Scientist: The target is a TetR family transcriptional regulator from Pectobacteriaceae: MEKGRIRQDNEAIILQAAEQVFARFGFKGATMALIAEAAGLPKANLHYYFGNKETLYHTVLDDILHDWLTPLDDLHPQADPKTAIERYVIHKISFSFEHPEASQLFANEILQGAPRVHARLQTELRQLVDEKSSVLEGWIAAGRIKPLDTRHFFFSVWSMTQTYADFSVQIAAVMGEEAGSAAAQQRATDHVLNCVFRICGLET

The starting nanobody, numbered sequentially along its chain: QVQLQESGGGLVQPGGSLRLSCAASGDITKFSVLGWYRQSPGKQRELVATINKKGARIHVYSVKGRFTISRENAKNAWYLQMNSLKPEDTGVYYCHAFERFFPESWGQGTQVTVSS

Predicted structure:
């Protein structure tokens, strides 16, 4: 029952450090030396595993996209709609609270026209959204959720969940420093679930 | 790679209680999210509850108020207290640990059966 990618410990440590450095300094500002320092590993190890900064950056973005798309797996035709939508939303908003740098790095890539992931958006993302829209349409046709625009539903869910990472400075300004607390995360999760259930005509 | 082992499953009557434990072979504080999933007969594995490093607990609605996830970093363990058990809670329960870039860690599963 193993899911996801298999990776050696040094590779994972380097990728983790690279994500933090890219999120803080951007692609141009990041260096292999900075990443090696953050990883606590010799720069030669970075070059051994990834070759250069561009390959490392591409690998980080690929991993973010994978983790961003994986929650869509919760939406399958045989699932109970409320249970499936609940799990999907929980996974999405939890990612924003647990990995805000990953979300922000991906959002910055998108805002620049997605130069390194555009092809995957046009193929992999589109295929998954088409598939999962068909799942929702089946539920709508069976009267199990309220009629809605299925693709715009996904855009709405992404907006409502990702704001907690991508616009966290704005949220903190409004809510104060407790915006990042365990209690604040729990309240945000409950709020977003309630909103999404109402959109779908599901009981709260 | 951290290995996970569940314990505490068993047969229980409706309304009863069980406490599941997940023991990890290594430091659990490196994981951003710890969780419990379950797989009921004929269904796919589904989320039950999560707890993160800050102690935020998220429970799915079907178990909210009845189940409580908790963690004990010093013992490299986390738990699922299951109260007011119902036949629909029957299934194999898996503990799960997630950290970006590292392989996901899953336990082998422990059977929970709720029947009279």
């Amino acid at each position: 029952m193993e899911k996801g990618r298999i990776r050696q410990d040094n590779e994972a440590i380097i990728l983790q450090a690279a994500e933090q450095v890219f999120a803080r300094f951007g692609f141009k500002g990041a260096t292999m030396a900075l990443i090696a320092e953050a990883a606590g590993l010799p720069k030669a190890n970075l070059h051994y595993y990834f070759g250069n900064k561009e390959t490392l950056y591409h690998t980080v973005l690929d991993d973010i996209l994978h983790d961003w798309l994986t929650p869509l797996d919760d939406l399958h035709p045989q699932a109970d709609p409320k249970t499936a939508i609940e799990r999907y939303v929980i996974h999405k908003i939890s990612f924003s609270f647990e990995h805000p740098e990953a979300s922000q790095l991906f959002a910055n890539e998108i805002l620049q026209g997605a130069p390194r992931v555009h092809a995957r958006l046009q193929t992999e993302l589109r295929q998954l959204v088409d598939e999962k829209s068909s799942v929702l349409e089946g539920w709508i046709a069976a009267g199990r959720i309220k009629p809605l625009d299925t693709r715009h539903f996904f855009f709405s869910v992404w907006s409502m969940t990702q704001t907690y990472a991508d616009f966290s400075v704005q949220i903190a300004a409004v809510m104060g420093e407790e915006a990042g607390s365990a209690a604040a995360q729990q309240r945000a999760t409950d709020h977003v679930l309630n909103c999404v259930f109402r959109i779908c005509g599901l009981e709260t | 790679q951290v290995q996970l082992q569940e314990s505490g499953g068993g047969l229980v009557q409706p309304g009863g209680s069980l406490r599941l434990s997940c023991a990890a072979s290594g430091d659990i504080t490196k994981f951003s999210v710890l969780g419990w999933y379950r797989q009921s007969p004929g269904k796919q594995r589904e989320l039950v509850a999560t707890i993160n490093k800050k102690g935020a607990r998220i429970h799915v609605y079907s178990v909210k108020g009845r189940f409580t996830i908790s963690r004990e970093n010093a013992k490299n363990a986390w738990y699922l207290q299951m109260n007011s058990l119902k036949p629909e809670d029957t299934g194999v329960y898996y503990c799960h640990a997630f950290e970006r870039f590292f392989p996901e860690s899953w336990g082998q599963g422990t059977q929970v059966t709720v029947s009279s």

Colleague: Every structure and binding outcome here is computed rather than measured.

Scientist: The first trial puts tyrosine in place of the binder's Asn52, asparagine in place of Pro103 and phenylalanine in place of Glu104. Does it at least match the starting baseline?

Colleague: No, it is predicted to fall short. In CDR2, Asn52 hydrogen-bonds to the target's Glu98 and Gln185, whereas tyrosine only packs there. In CDR3, Asn103 makes no steady contact and Phe104 rests against the target's Glu2. The lost hydrogen bonds may matter, but no mutation is isolated.

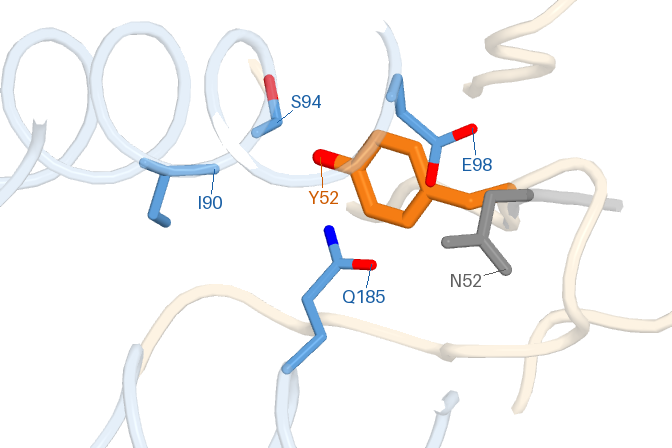
Tyrosine in place of Asn52 near the target's Glu98 and Gln185, with the old side chain gray, the new one orange and target residues blue. Each close-up shows one of several predicted models, with close polar atoms joined by dashes; the text counts only contacts that most of the models share.

Scientist: How does methionine in place of Arg100 compare with the baseline?

Colleague: It is predicted to bind far worse, with no reliable docked structure. This CDR3 arginine forms salt bridges with the target's Glu19, Asp63 and Asp67 and packs against Phe95 and His99. Methionine is long but neutral, so the acidic patch probably needs the charge.

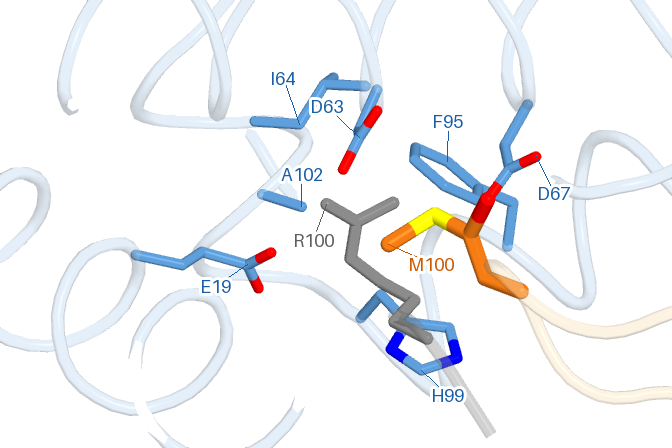
Methionine in place of Arg100, with the target's Glu19, Asp63 and Asp67.

Scientist: Does serine in place of Ala56 impair binding?

Colleague: Yes, severely in the prediction, which finds no convincing arrangement. Ala56, in CDR2, lies against the target's Ala182 and Gln185. Perhaps that spot cannot accommodate even an added hydroxyl.

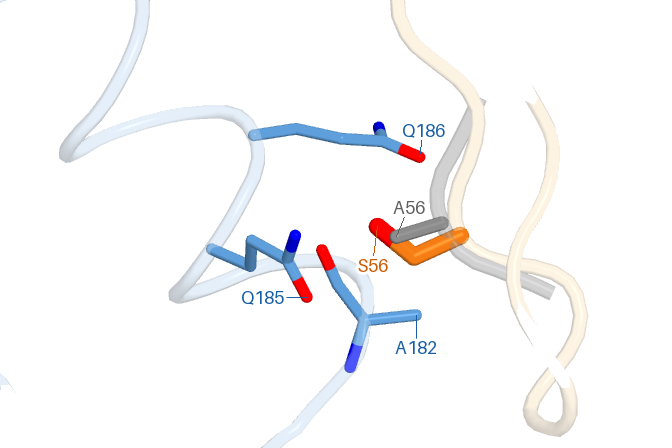
Serine in place of Ala56, laid onto the earlier pose beside the target's Ala182 and Gln185.

Scientist: What happens with tyrosine in place of Gly55, isoleucine in place of Arg57 and leucine in place of Pro103?

Colleague: Predicted binding drops sharply, and the complex becomes uncertain. In the baseline, Gly55 grazes the target's Ala182 and Gln186, Arg57's backbone hydrogen-bonds to Gln186, and Pro103 brushes the target's Arg7. Bulky or branched side chains might distort CDR2, but the blame cannot be assigned.

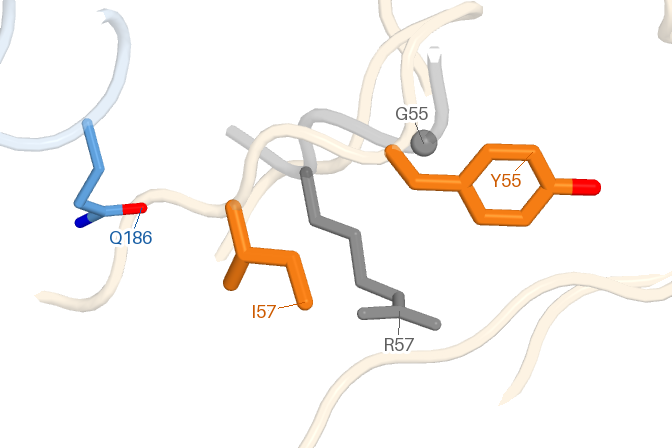
Tyrosine in place of Gly55 and isoleucine in place of Arg57, with the target's Gln186.

Scientist: Does glutamine in place of Arg57 damage the interface?

Colleague: No, it is predicted to benefit binding, and this becomes the baseline. Glutamine keeps the same backbone hydrogen bond to the target's Gln186, so the contacts do not explain the gain.

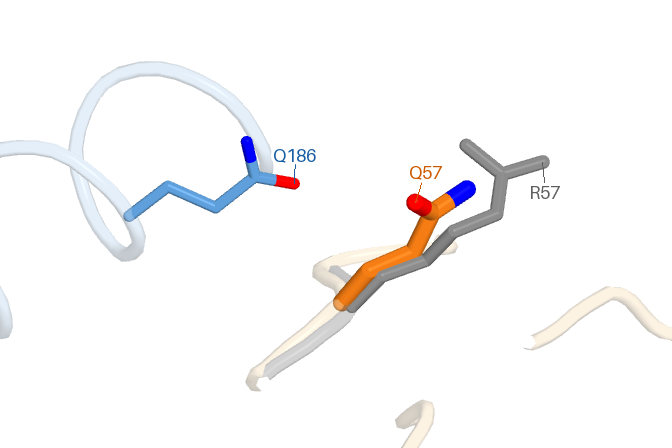
Glutamine in place of Arg57, with the target's Gln186.

Scientist: Is tryptophan in place of Ala56 at least as good as the baseline?

Colleague: No, it is predicted to fall far short, with no dependable fit. Alanine sits against the target's Ala182, where an indole ring probably lacks room. Together with serine's result, this suggests a site suited to something small and nonpolar.

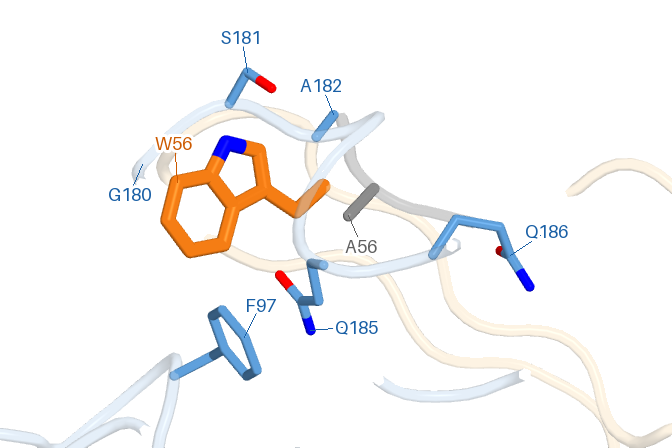
Tryptophan in place of Ala56, with the target's Phe97, Ala182, Gln185 and Gln186.

Scientist: How does leucine in place of Arg100 compare?

Colleague: Its predicted affinity is far lower, and no credible complex emerges. Leucine might pack against the target's Phe95, but cannot replace the salt bridges to Glu19 and Asp67. As with methionine, hydrophobic contact seems insufficient.

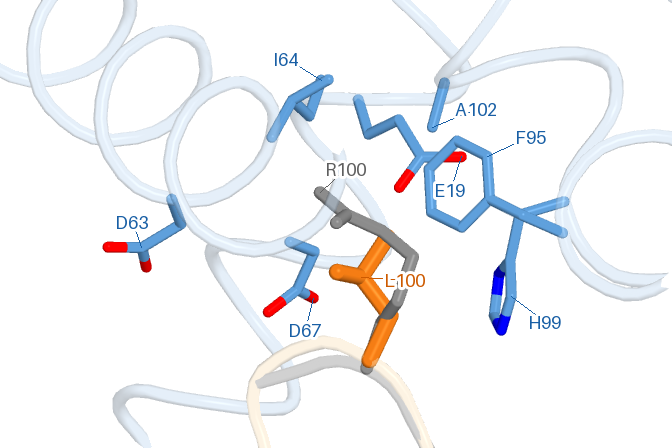
Leucine in place of Arg100, with the target's Glu19, Asp67 and Phe95.

Scientist: Does histidine in place of Phe101 impair binding?

Colleague: No, predicted binding is left intact, and the baseline stays. Both rings pack from CDR3 against the target's Ala12, Leu15 and Gln16. Histidine hydrogen-bonds to Glu19 and Asp63, which phenylalanine simply touches. Those bonds may offset a smaller nonpolar surface.

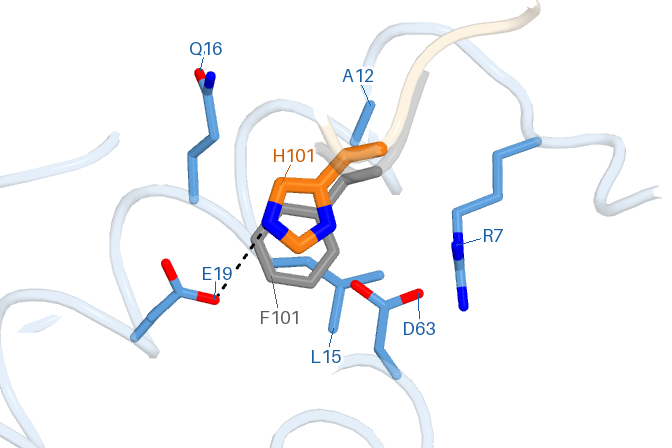
Histidine in place of Phe101, with the target's Ala12, Leu15, Gln16, Glu19 and Asp63.

Scientist: What happens with lysine in place of Phe102?

Colleague: Predicted binding increases, and the mutation is carried forward. Phenylalanine packs against the target's Ala12 and Ile13. Lysine still touches Ala12 and adds a salt bridge to Asp9, a plausible source of the gain. Elsewhere, the binder's Phe98 now meets the target's Asp67, while the binder's Glu99 loses its hydrogen bond to the target's Gln16.

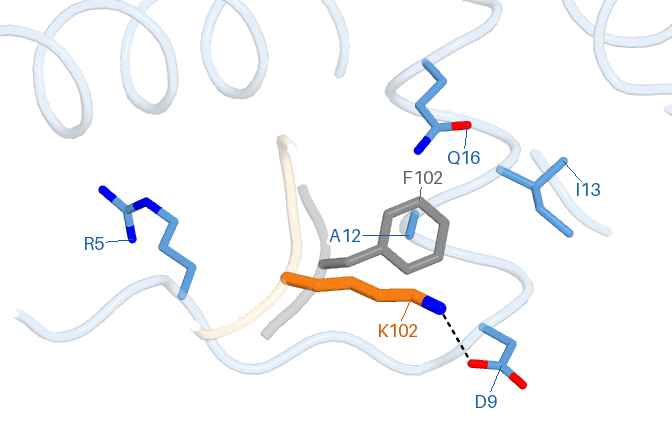
Lysine in place of Phe102, with the target's Asp9, Ala12 and Ile13.

Scientist: Is the interface damaged by alanine in place of Gln57, tyrosine in place of Phe98 and phenylalanine in place of Lys102?

Colleague: Yes, binding is predicted to suffer. Ala57 keeps the backbone bond to the target's Gln186, and Tyr98 turns packing into a hydrogen bond with the target's Asp67. But Phe102 gives up the salt bridge to the target's Asp9, and Arg100 loses its contacts with the target's Ile64 and Asp63 backbone. Losing lysine fits the previous trial, though the other mutations may contribute.

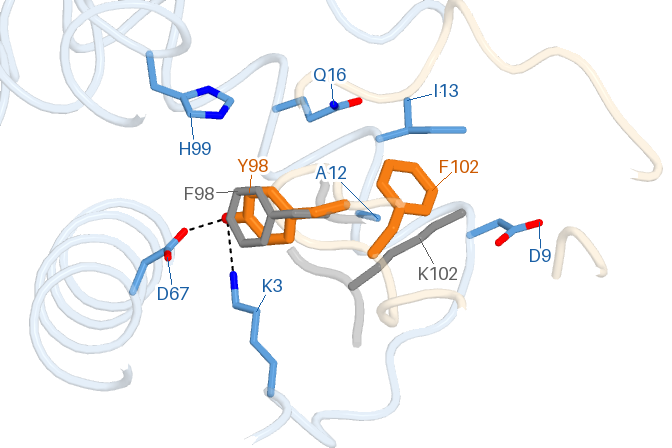
Phenylalanine in place of Lys102 and tyrosine in place of Phe98, with the target's Asp9, Ala12 and Asp67.

Scientist: Does glutamine in place of Pro103 at least equal the baseline?

Colleague: Yes, it is predicted to match it, so the baseline stands. Proline packs against Ile6 in the target's N-terminal loop, while glutamine only skims Gly4 and Ile6. That packing appears dispensable.

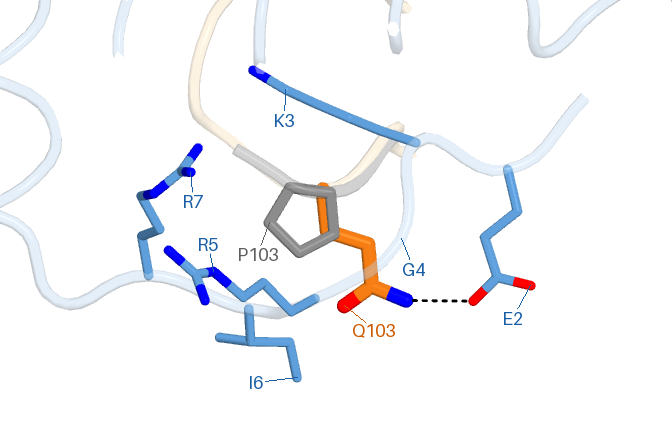
Glutamine in place of Pro103, with the target's Gly4 and Ile6.

Scientist: How does the binder compare with arginine in place of Asn52, phenylalanine in place of Arg100 and isoleucine in place of Glu104?

Colleague: It is predicted to do far worse, without a trustworthy placement on the target. Glu104 has no steady contact to lose, but Asn52's hydrogen-bonding amide and Arg100's charge are both removed. The single mutations at 100 suggest that losing this arginine could be enough.

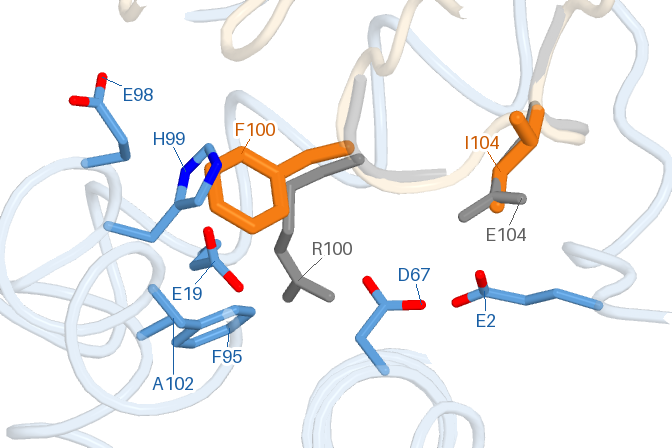
Phenylalanine in place of Arg100 and isoleucine in place of Glu104, laid onto the earlier pose with the target's Glu2, Glu19, Asp67 and Phe95.

Scientist: Does arginine in place of Pro103 impair binding?

Colleague: No, predicted binding is about the same, and proline stays. Arginine gives up the packing on the target's Ile6 and finds no lasting partner, while Arg100 loses touch with the target's Ile64. Neither contact seems essential.

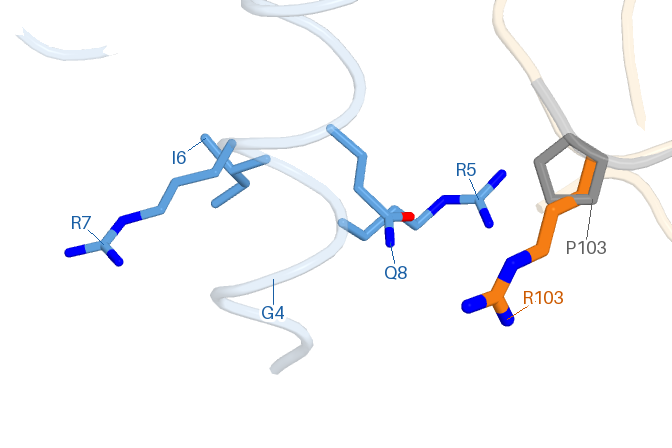
Arginine in place of Pro103, with the target's Gly4 through Gln8.

Scientist: What happens with serine in place of Lys53, arginine in place of Glu99 and aspartate in place of Glu104?

Colleague: Predicted binding increases, making this the baseline. In CDR2, Lys53 has no steady contact, whereas serine hydrogen-bonds to the target's Glu98 through both backbone and side chain. Arg99 and Asp104 make no lasting contacts. Lys102 gains a hydrogen bond to the backbone of the target's Arg7, and Lys54 loses one to that of the target's Gly180. Serine is a plausible contributor, but the credit belongs to the set.

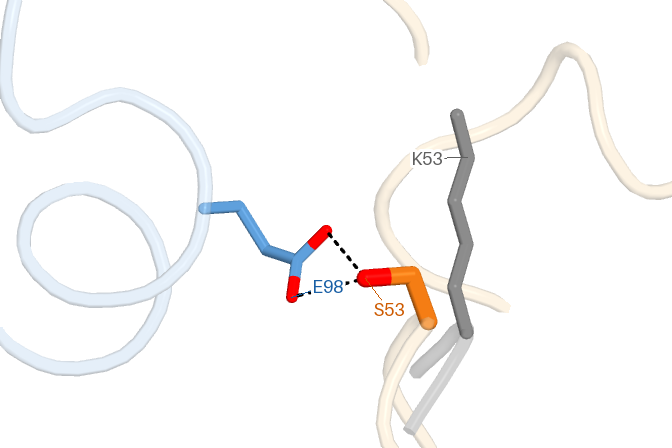
Serine in place of Lys53, with the target's Glu98.

Scientist: On this baseline, does arginine in place of Pro103 damage the interface?

Colleague: No, binding is predicted to hold, and the baseline is unchanged. Proline now lies along the target's Gly4, Arg5 and Ile6, while arginine touches only Arg5. Again, this packing seems to matter little.

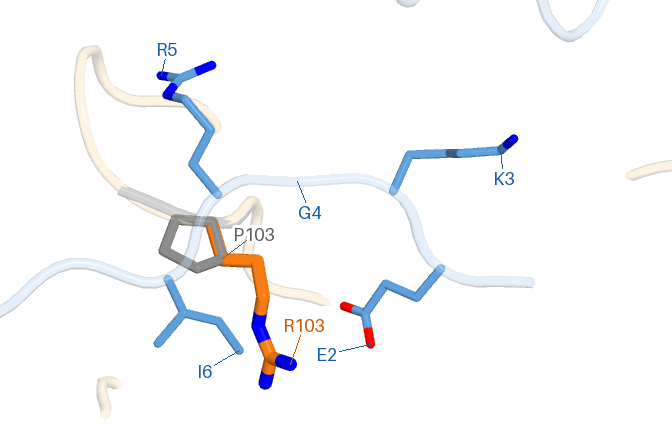
Arginine in place of Pro103, with the target's Glu2 through Ile6.

Scientist: Which design is best overall?

Colleague: The one carrying Ser53, Gln57, Arg99, Lys102 and Asp104. It has a confidently modelled interface and is predicted to bind far better than the start: QVQLQESGGGLVQPGGSLRLSCAASGDITKFSVLGWYRQSPGKQRELVATINSKGAQIHVYSVKGRFTISRENAKNAWYLQMNSLKPEDTGVYYCHAFRRFKPDSWGQGTQVTVSS

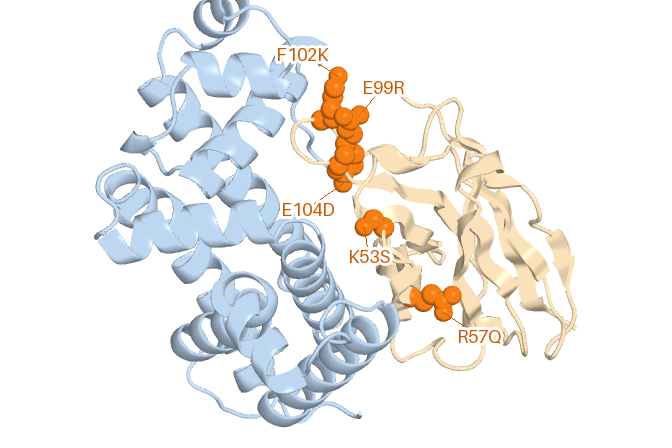
The final complex, with the target pale blue, the binder pale orange and side chains that differ from the start as orange spheres.

Scientist: What does this target want from a binder?

Colleague: The predictions favor positive charge in CDR3 facing the target's acidic residues: Arg100 against Glu19 and Asp67, and Lys102 against Asp9. Between them, either phenylalanine or histidine suits position 101, while 103 tolerates glutamine or arginine as well as proline.

In CDR2, they favor alanine at 56 and glutamine over arginine at 57. Small polar Asn52 and Ser53 hydrogen-bond to the target's Glu98, though neither is tested alone. The framework also contributes, with Leu47 against the target's Ile90 and Lys64 paired with the target's Asp190, but these positions are never varied.

Above all, the predictions argue against a hydrophobic replacement for Arg100, and against adding either polarity or bulk at Ala56.